# Fitting a minibinder to a STAS/SEC14 domain

The target is a STAS/SEC14 domain-containing protein from Sphingomonadales. Its site combines loop residues with a helical surface bearing leucines, a lysine and an arginine.

Target sequence: MFEITVDHERRLLRIVMHGFWDTEIMTAYSKAVREKLGELQRTVGCGYILINMVDYPIQSKEVAEGHAANLRIVKGRGEARVALVMQSALSKLQAARVAFDTGHSTFHSEAEALAWLFPEPRPPE

Starting design, a helical minibinder of 63 residues: SEEEEEEEKEENDEELYELWDIGAEESDEVENEILAIMRVADKNEKDVEAVAEALEKVKEVLQ

Computed backbone of the complex, before any changes:
């Protein structure tokens, strides 16, 4: 299953994925992501995408190819920086296959991913 | 020694993923069988023996 959150202030699309997916869930996810990304792009623009895969086990090849297709469209249109959060070696290998041409970065925690996406924590004084 | 153990585990993880890719091209049934094995290994990812056992099981599936 998945959850998608739009953060207009940070121009961030936050995605959480979990469980075993079939093609029906993959199709629903692709539609939902496209809708939320479009909403953000029409308002403040989408500069950043965070995908939390900590509880997302290895998926079938067909599901993984669907993710690869989605990410190619995002990078082909765009300038969004993509941060992936995962904690197992096999998940990292899956991500490398799915996102090999996207310039993404992988992190062990959301905190590390957010620090990479938003590197200027200090206010101007 | 910790570094050697982590390198062996990484090599086994990579081999396991490569064998899954081969099995996925043979049939959906082979893919699903290997995927179930990999998911068990993934849940026990800190257990070096679990990954080695998964690798042996996948090789048997592909024979």
């Amino acid at each position: 299953m998945f959850e998608i959150t739009v953060d207009h202030e940070r121009r961030l699309l936050r995605i959480v994925m979990h469980g075993f997916w079939d093609t029906e869930i993959m199709t629903a996810y692709s539609k939902a992501v496209r809708e939320k990304l479009g909403e953000l792009q029409r308002t403040v623009g989408c500069g950043y995408i965070l995908i939390n895969m900590v509880d997302y086990p290895i998926q079938s090849k067909e599901v993984a190819e669907g993710h690869a297709a989605n990410l190619r469209i995002v990078k082909g249109r765009g300038e969004a920086r993509v941060a992936l959060v995962m904690q197992s070696a096999l998940s990292k290998l899956q991500a490398a296959r799915v996102a090999f041409d996207t310039g993404h970065s992988t992190f062990h925690s959301e905190a590390e991913a957010l620090a990479w996406l938003f590197p200027e924590p200090r206010p101007p004084e | 020694s910790e570094e050697e153990e982590e390198e062996e585990k990484e090599e086994n993880d990579e081999e396991l993923y490569e064998l899954w890719d081969i099995g996925a091209e043979e049939s959906d049934e082979v893919e699903n069988e290997i995927l179930a094995i990999m998911r068990v290994a993934d849940k026990n990812e800190k257990d070096v023996e679990a990954v080695a056992e998964a690798l042996e099981k996948v090789k048997e599936v592909l024979q």

All structures here are computer models, and the effects on binding are predicted from them rather than measured. Each trial modifies the current lead, the best design so far. Residues belong to the binder unless marked as the target's.

## Facing target Ile58 and Leu90

Trial 1. In helix 2, Arg39 rests against target Phe20 and hydrogen-bonds to the backbone of target Ile58. What does Arg39→Tyr do?

Prediction: It is expected to hurt, and the variant has no reliable placement. A rigid ring probably cannot reproduce arginine's flexible reach to that backbone.

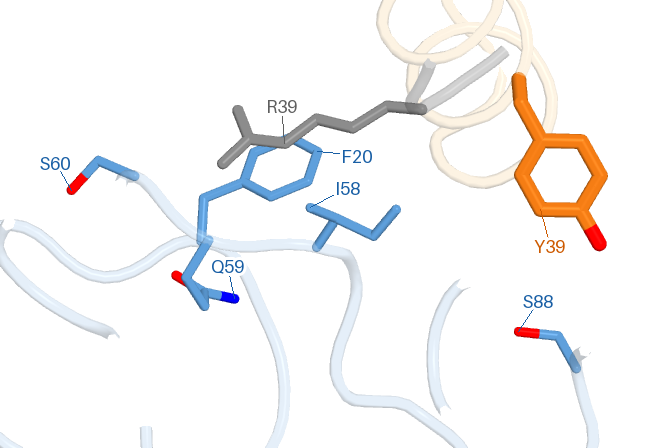
Arg39→Tyr overlaid on the earlier pose near target Phe20 and Ile58, with the old side chain gray, the new one orange and target residues blue. Only one of the repeated predictions is pictured each time, with dashes for its possible hydrogen bonds; the text follows the consensus of the predictions, so the two can differ.

Trial 2. Asp13, in helix 1, lies against target Leu90. How does Asp13→Leu fare?

Prediction: This is expected to help greatly, and it becomes the lead. Leu13 meets the same residue, and Met38 now does too, though Asp21 loses its salt bridge to target Arg97. A hydrocarbon side chain likely suits a leucine neighbor better than a charge that prefers water.

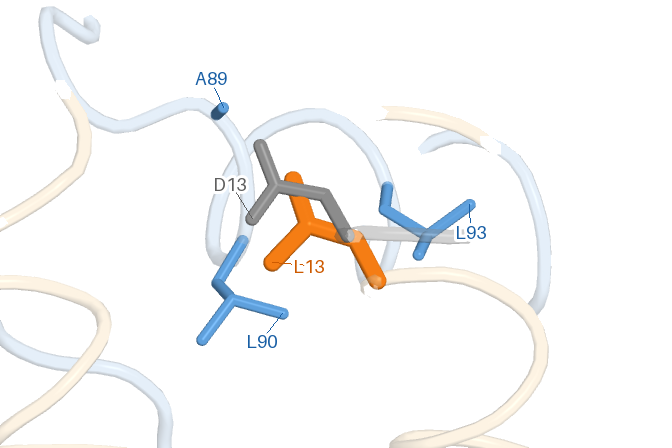
Asp13→Leu beside target Ala89, Leu90 and Leu93.

Trial 3. In helix 2, Glu31 hydrogen-bonds to the backbone of target Lys61, while Asp42 bonds to target Ser88 and touches Leu90. What about Glu31→Tyr with Asp42→Gln?

Prediction: The pair is expected to help, and both carry forward. Tyr31 keeps the backbone bond and also leans on target Lys61. Gln42 retains aspartate's contacts, reaches target Pro57, and adds hydrogen bonds to target Ser91 and the Ile58 backbone. Glu45 gains bonds to target Ser88 and the Leu90 backbone. Glutamine's longer reach and ability to donate hydrogen bonds may matter, but the credit cannot be divided.

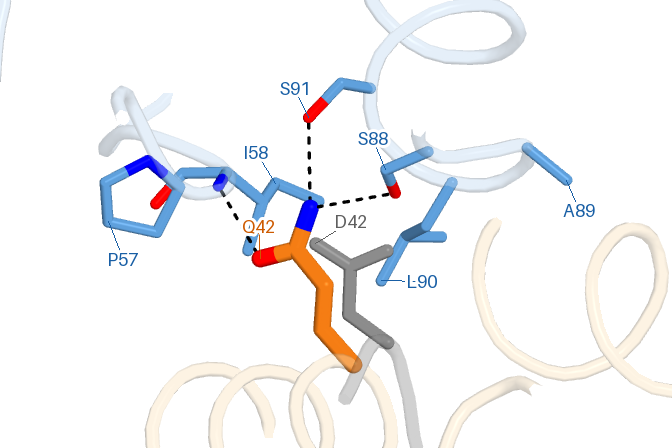
Asp42→Gln among target Pro57, Ile58, Ser88, Leu90 and Ser91.

## The binder's helices and adjoining loop

Trial 4. Leu13 now only grazes target Ala89, Leu90 and Leu93. Glu45, in the loop after helix 2, hydrogen-bonds to target Ser88 and the backbone of Ala89 and Leu90. What follows from Leu13→Ile and Glu45→Gln?

Prediction: Together they are expected to hurt badly. Ile13 sits against target Leu90 and Leu93, but Gln45 makes no lasting contact, and several helix 1 contacts vanish. The lost carboxylate, a good partner for backbone NH groups, is a plausible cause, though isoleucine may contribute.

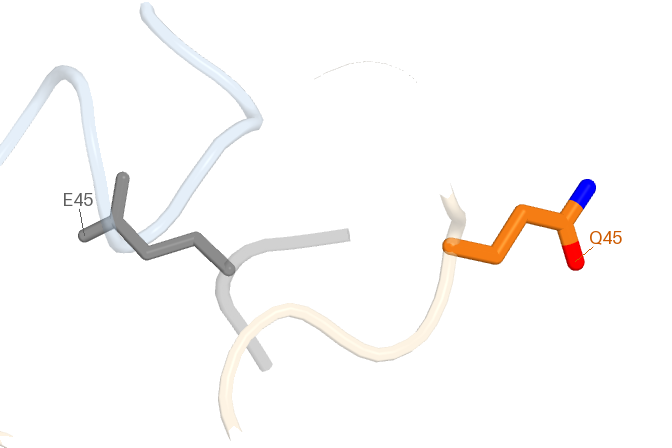
Glu45→Gln, with the old binder overlaid on the new pose and no target residue near enough to draw.

Trial 5. Tyr17, in helix 1, contacts target Ile58, Leu93, Gln94 and Arg97, while Gln42 links target Ile58 with Ser88 and Ser91. How do Tyr17→Phe and Gln42→Asp compare with the lead?

Prediction: They are expected to hurt considerably. Phe17 keeps tyrosine's contacts and adds target Leu90. Asp42 no longer reaches target Pro57 or Ser91, and Glu18 loses a salt bridge with target Arg97. The shorter, charged residue at 42 is the likelier culprit.

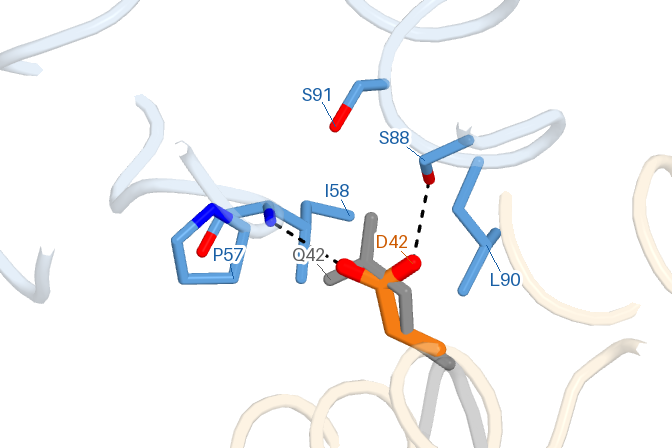
Gln42→Asp near target Pro57, Ile58, Ser88 and Ser91.

Trial 6. Leu13 brushes the target's Leu90 patch, and Glu18, also in helix 1, pairs with target Arg97. What happens with Leu13→Met and Glu18→Asp?

Prediction: Little change is expected, so the lead stays. Met13 touches target Ala89 and Leu90, and Asp18 keeps the salt bridge. Each seems to preserve the relevant chemistry, nonpolar at 13 and acidic at 18.

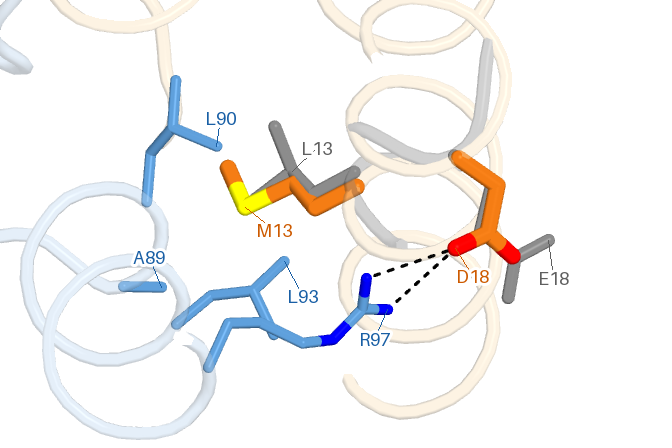
Leu13→Met and Glu18→Asp with target Ala89, Leu90, Leu93 and Arg97.

Trial 7. Tyr17 spans target Ile58 and the helix bearing Arg97, while Trp20, a turn along, contacts target Ile58, Ser60 and Lys61. What is the effect of Tyr17→Met with Trp20→Tyr?

Prediction: This is expected to hurt severely, with no dependable docking. Removing one ring and shrinking the other probably leaves the middle of the interface underfilled.

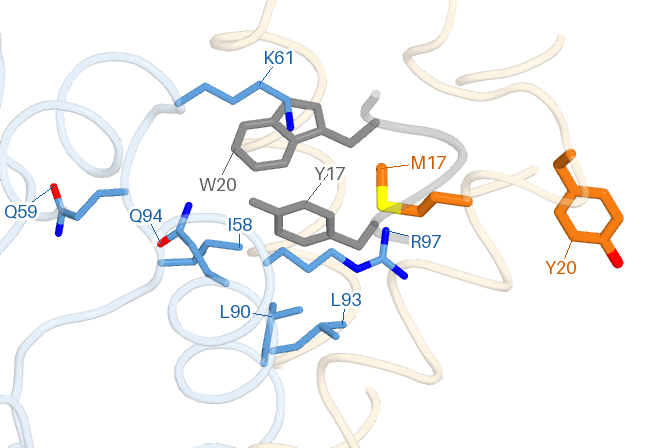
Tyr17→Met and Trp20→Tyr overlaid on the earlier pose, near target Ile58, Lys61, Gln94 and Arg97.

Trial 8. Glu18 pairs with target Arg97, and Glu45 bonds to the target from Ser88 to Leu90. Where do Glu18→Lys and Glu45→Leu take the design?

Prediction: The combination is expected to hurt greatly, and its position on the target is uncertain. Lysine brings like charge toward the arginine, and leucine's side chain cannot hydrogen-bond. Either could be responsible.

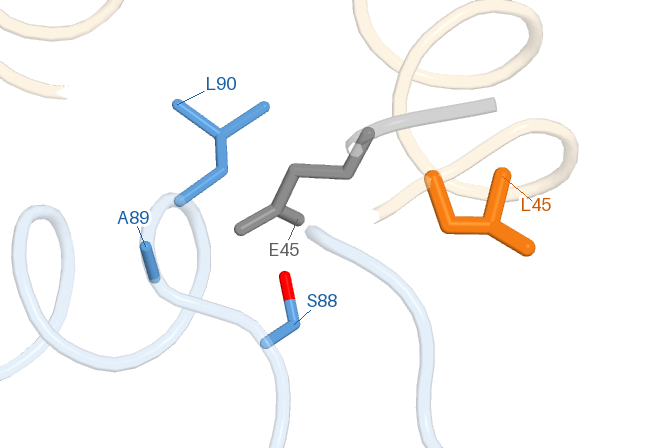
Glu45→Leu beside target Ser88, Ala89 and Leu90.

Trial 9. Leu35, in helix 2, touches target Ser60, and Glu45 caps target Ala89 and Leu90 through their backbone. What comes of Leu35→Met and Glu45→Pro?

Prediction: They are expected to hurt substantially. The binder shifts, Met35 meets target Ile58 and Gln59, and Tyr17 loses target Ile58 and Gln94. Pro45 touches only target Ser88, so the missing hydrogen bonds may explain the slip.

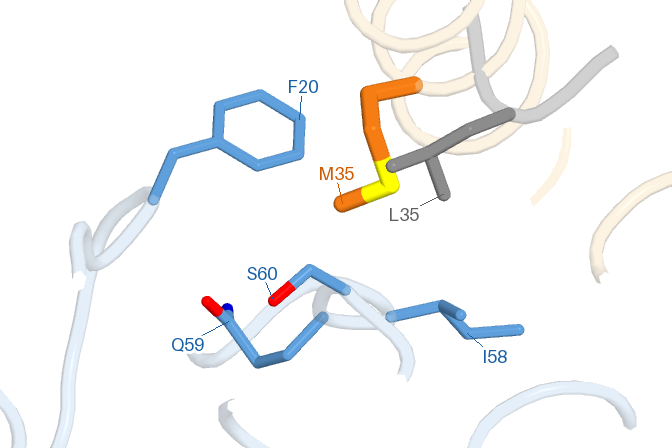
Leu35→Met near target Phe20, Ile58, Gln59 and Ser60.

## Along the target's Leu90–Arg97 helix

Trial 10. Leu13 skims target Ala89, Leu90 and Leu93, and Tyr17 lies between target Ile58 and that helix. What do Leu13→Phe and Tyr17→Phe do together?

Prediction: These are expected to help, giving a new lead. Both rings contact target Leu90. Trp20 gains target Ala64, Gln94 and a hydrogen bond to the Gln59 backbone, while Glu18's salt bridge and some contacts of Glu14 and Tyr31 disappear. Nonpolar rings plausibly fit this leucine-rich surface, though neither is tested alone. Phe17's presence here also points toward Asp42 as the problem in trial 5.

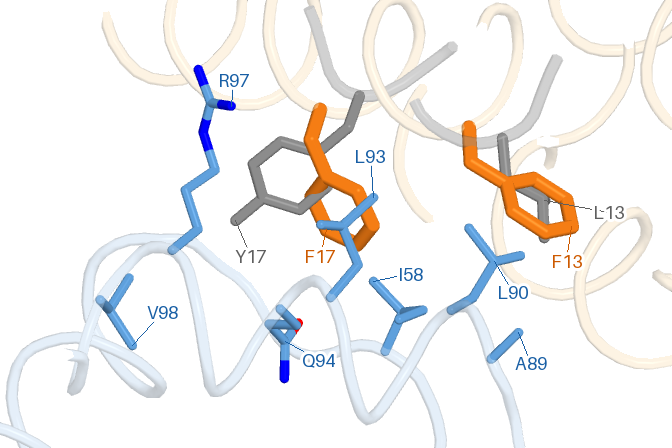
Leu13→Phe and Tyr17→Phe against target Ile58, Leu90, Leu93 and Arg97.

Trial 11. Tyr31 touches target Ser60 and bonds to the Lys61 backbone, and Glu45 still holds target Ser88 through Leu90. How about Tyr31→Arg with Glu45→Ser?

Prediction: The pair is expected to hurt a great deal, and no clear binding arrangement emerges. Arginine may be repelled by target Lys61, while serine is uncharged and probably too short to replace glutamate.

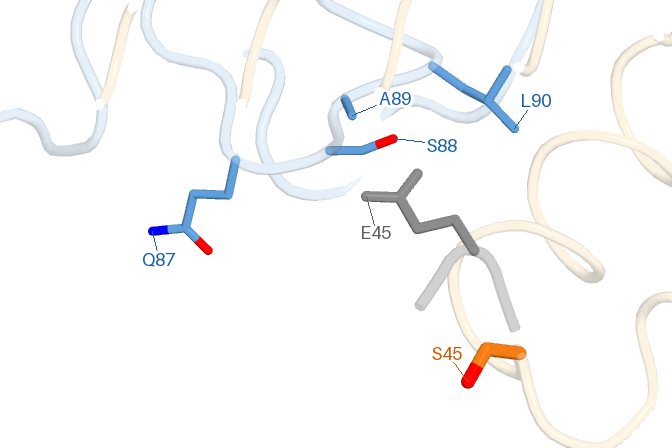
Glu45→Ser overlaid on the earlier pose, near target Gln87, Ser88, Ala89 and Leu90.

Trial 12. Glu14, in helix 1, lightly contacts target Leu93 and Arg97, whereas Glu45 hydrogen-bonds around target Ser88. What do Glu14→Ile and Glu45→Thr bring?

Prediction: Both together are expected to hurt heavily, leaving the placement in doubt. Threonine likely shares serine's limited reach, and isoleucine removes an acid near the target's arginine.

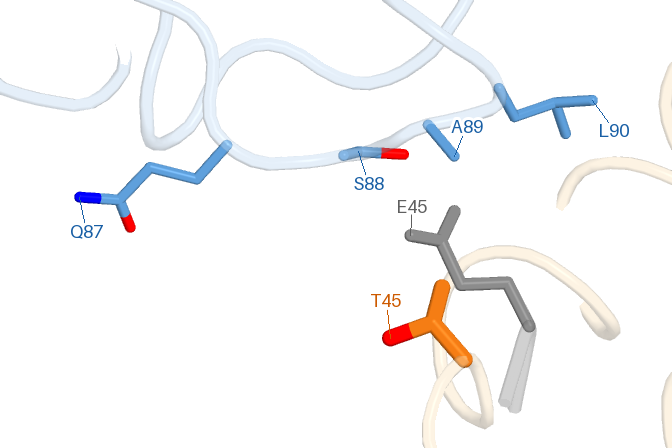
Glu45→Thr beside target Gln87, Ser88, Ala89 and Leu90.

Trial 13. Phe13 rests on target Leu90, which Ala41 in helix 2 just reaches. What results from Phe13→Thr and Ala41→Pro?

Prediction: This variant is expected to hurt binding sharply and has no trustworthy pose. Threonine offers less nonpolar surface, and proline may distort the helix right beside Gln42.

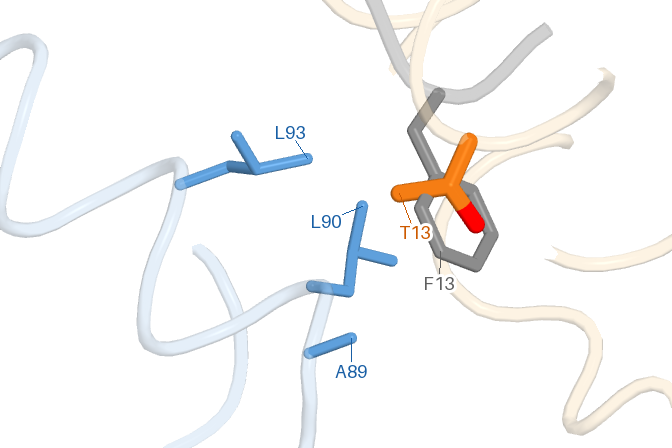
Phe13→Thr near target Ala89, Leu90 and Leu93.

## Target Ile58, Lys61 and the Ser88 loop

Trial 14. Arg39 contacts target Phe20 and Ile58, bonding to the latter's backbone, and Ala41 borders target Leu90. How do Arg39→Phe and Ala41→Lys fare?

Prediction: They are expected to hurt greatly, with no settled interface. Phenylalanine cannot supply arginine's hydrogen bond, which fits the tyrosine result, though a charged lysine near the target's leucine could also be costly.

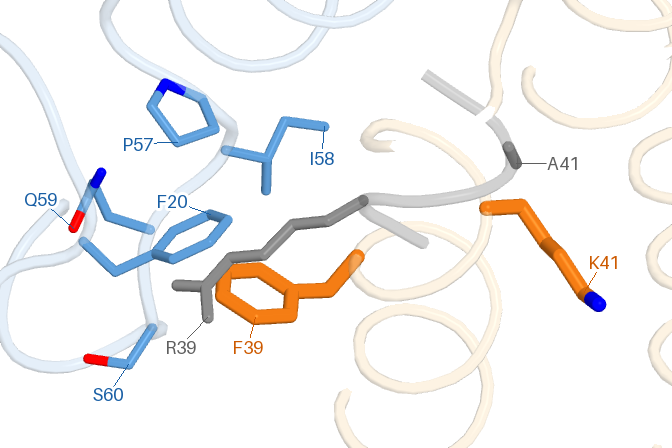
Arg39→Phe and Ala41→Lys, with target Phe20, Pro57, Ile58, Gln59 and Ser60.

Trial 15. Glu14 is peripheral, near target Leu93 and Arg97. Trp20 bonds to the target's Gln59 backbone and nestles among its Ser60, Lys61, Ala64, Gln94, Arg97 and Val98. What about Glu14→Ser with Trp20→Phe?

Prediction: The substitutions are expected to hurt badly, and the binder cannot be placed with confidence. Phenylalanine, like tyrosine, lacks tryptophan's breadth and ring NH, making position 20 the stronger suspect.

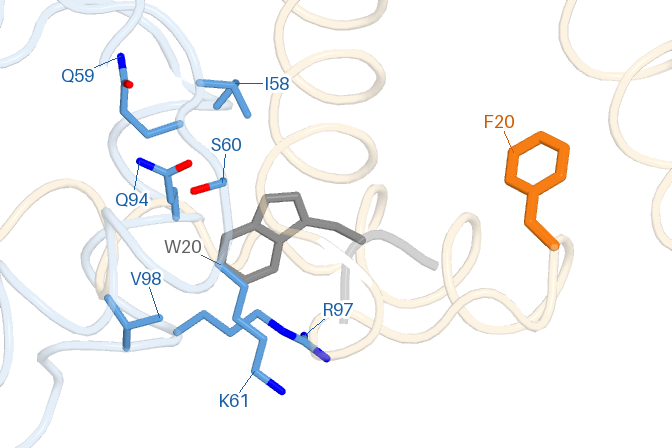
Trp20→Phe overlaid on the earlier pose, among target Gln59, Lys61, Gln94, Arg97 and Val98.

Trial 16. Glu18 now only brushes target Arg97, while Glu45 keeps its bonds to target Ser88, Ala89 and Leu90. What happens with Glu18→Ala and Glu45→Val?

Prediction: Again the changes are expected to hurt severely, without a reliable pose. Given Glu18's slight contact, valine's inability to make those bonds seems the better explanation.

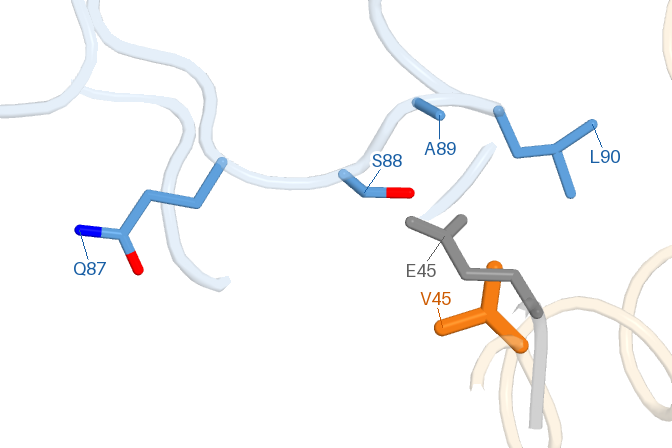
Glu45→Val near target Gln87, Ser88, Ala89 and Leu90.

Trial 17. Asp21, in helix 1, forms salt bridges with target Lys61 and Arg97, and Glu45 bonds around target Ser88. What is the effect of Asp21→Glu and Glu45→Ala?

Prediction: The pair is expected to hurt considerably, and the docking is unresolved. Position 21 keeps its charge, although extra length could misplace it. Alanine removes the hydrogen-bonding side chain at 45, probably the larger loss.

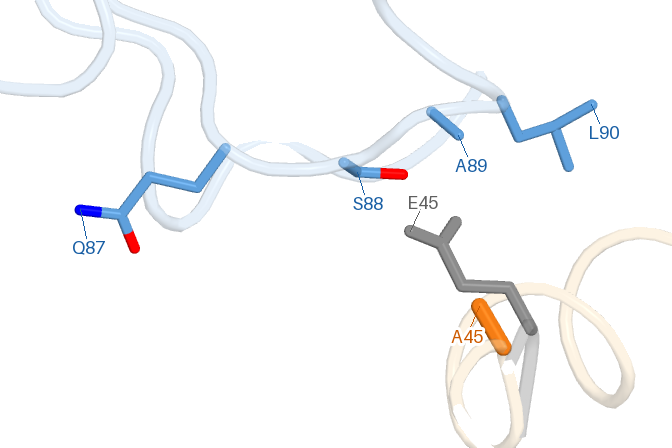
Glu45→Ala beside target Gln87, Ser88, Ala89 and Leu90.

## What this target wants

The best design comes from trial 10 and carries Asp13→Phe, Tyr17→Phe, Glu31→Tyr and Asp42→Gln. It is predicted to bind far better than the start, with a confidently modelled interface.

Final design: SEEEEEEEKEENFEELFELWDIGAEESDEVYNEILAIMRVAQKNEKDVEAVAEALEKVKEVLQ

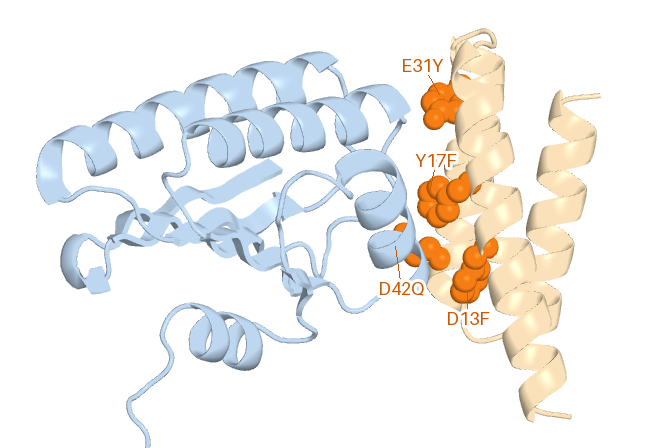
The final complex, with the target pale blue, the binder pale orange and side chains that differ from the start as orange spheres.

On helix 1, the predictions favor a sizeable nonpolar residue at 13 against target Leu90, the only gain traced to a single substitution. They also favor an aromatic ring at 17, tryptophan at 20, and Asp21 between target Lys61 and Arg97.

On helix 2 and the loop, they favor hydrogen bonds to the target's backbone: Tyr31 to Lys61, Arg39 and Gln42 to Ile58, and Glu45 to Ala89 and Leu90. Every variant lacking Glu45 is predicted to bind far worse, although each also carries another substitution.

The models argue against aspartate at 13 or 42, rings at 39 and smaller rings at 20. On weaker evidence from paired changes, they also discourage proline at 41 and positive charges facing target Lys61 or Arg97.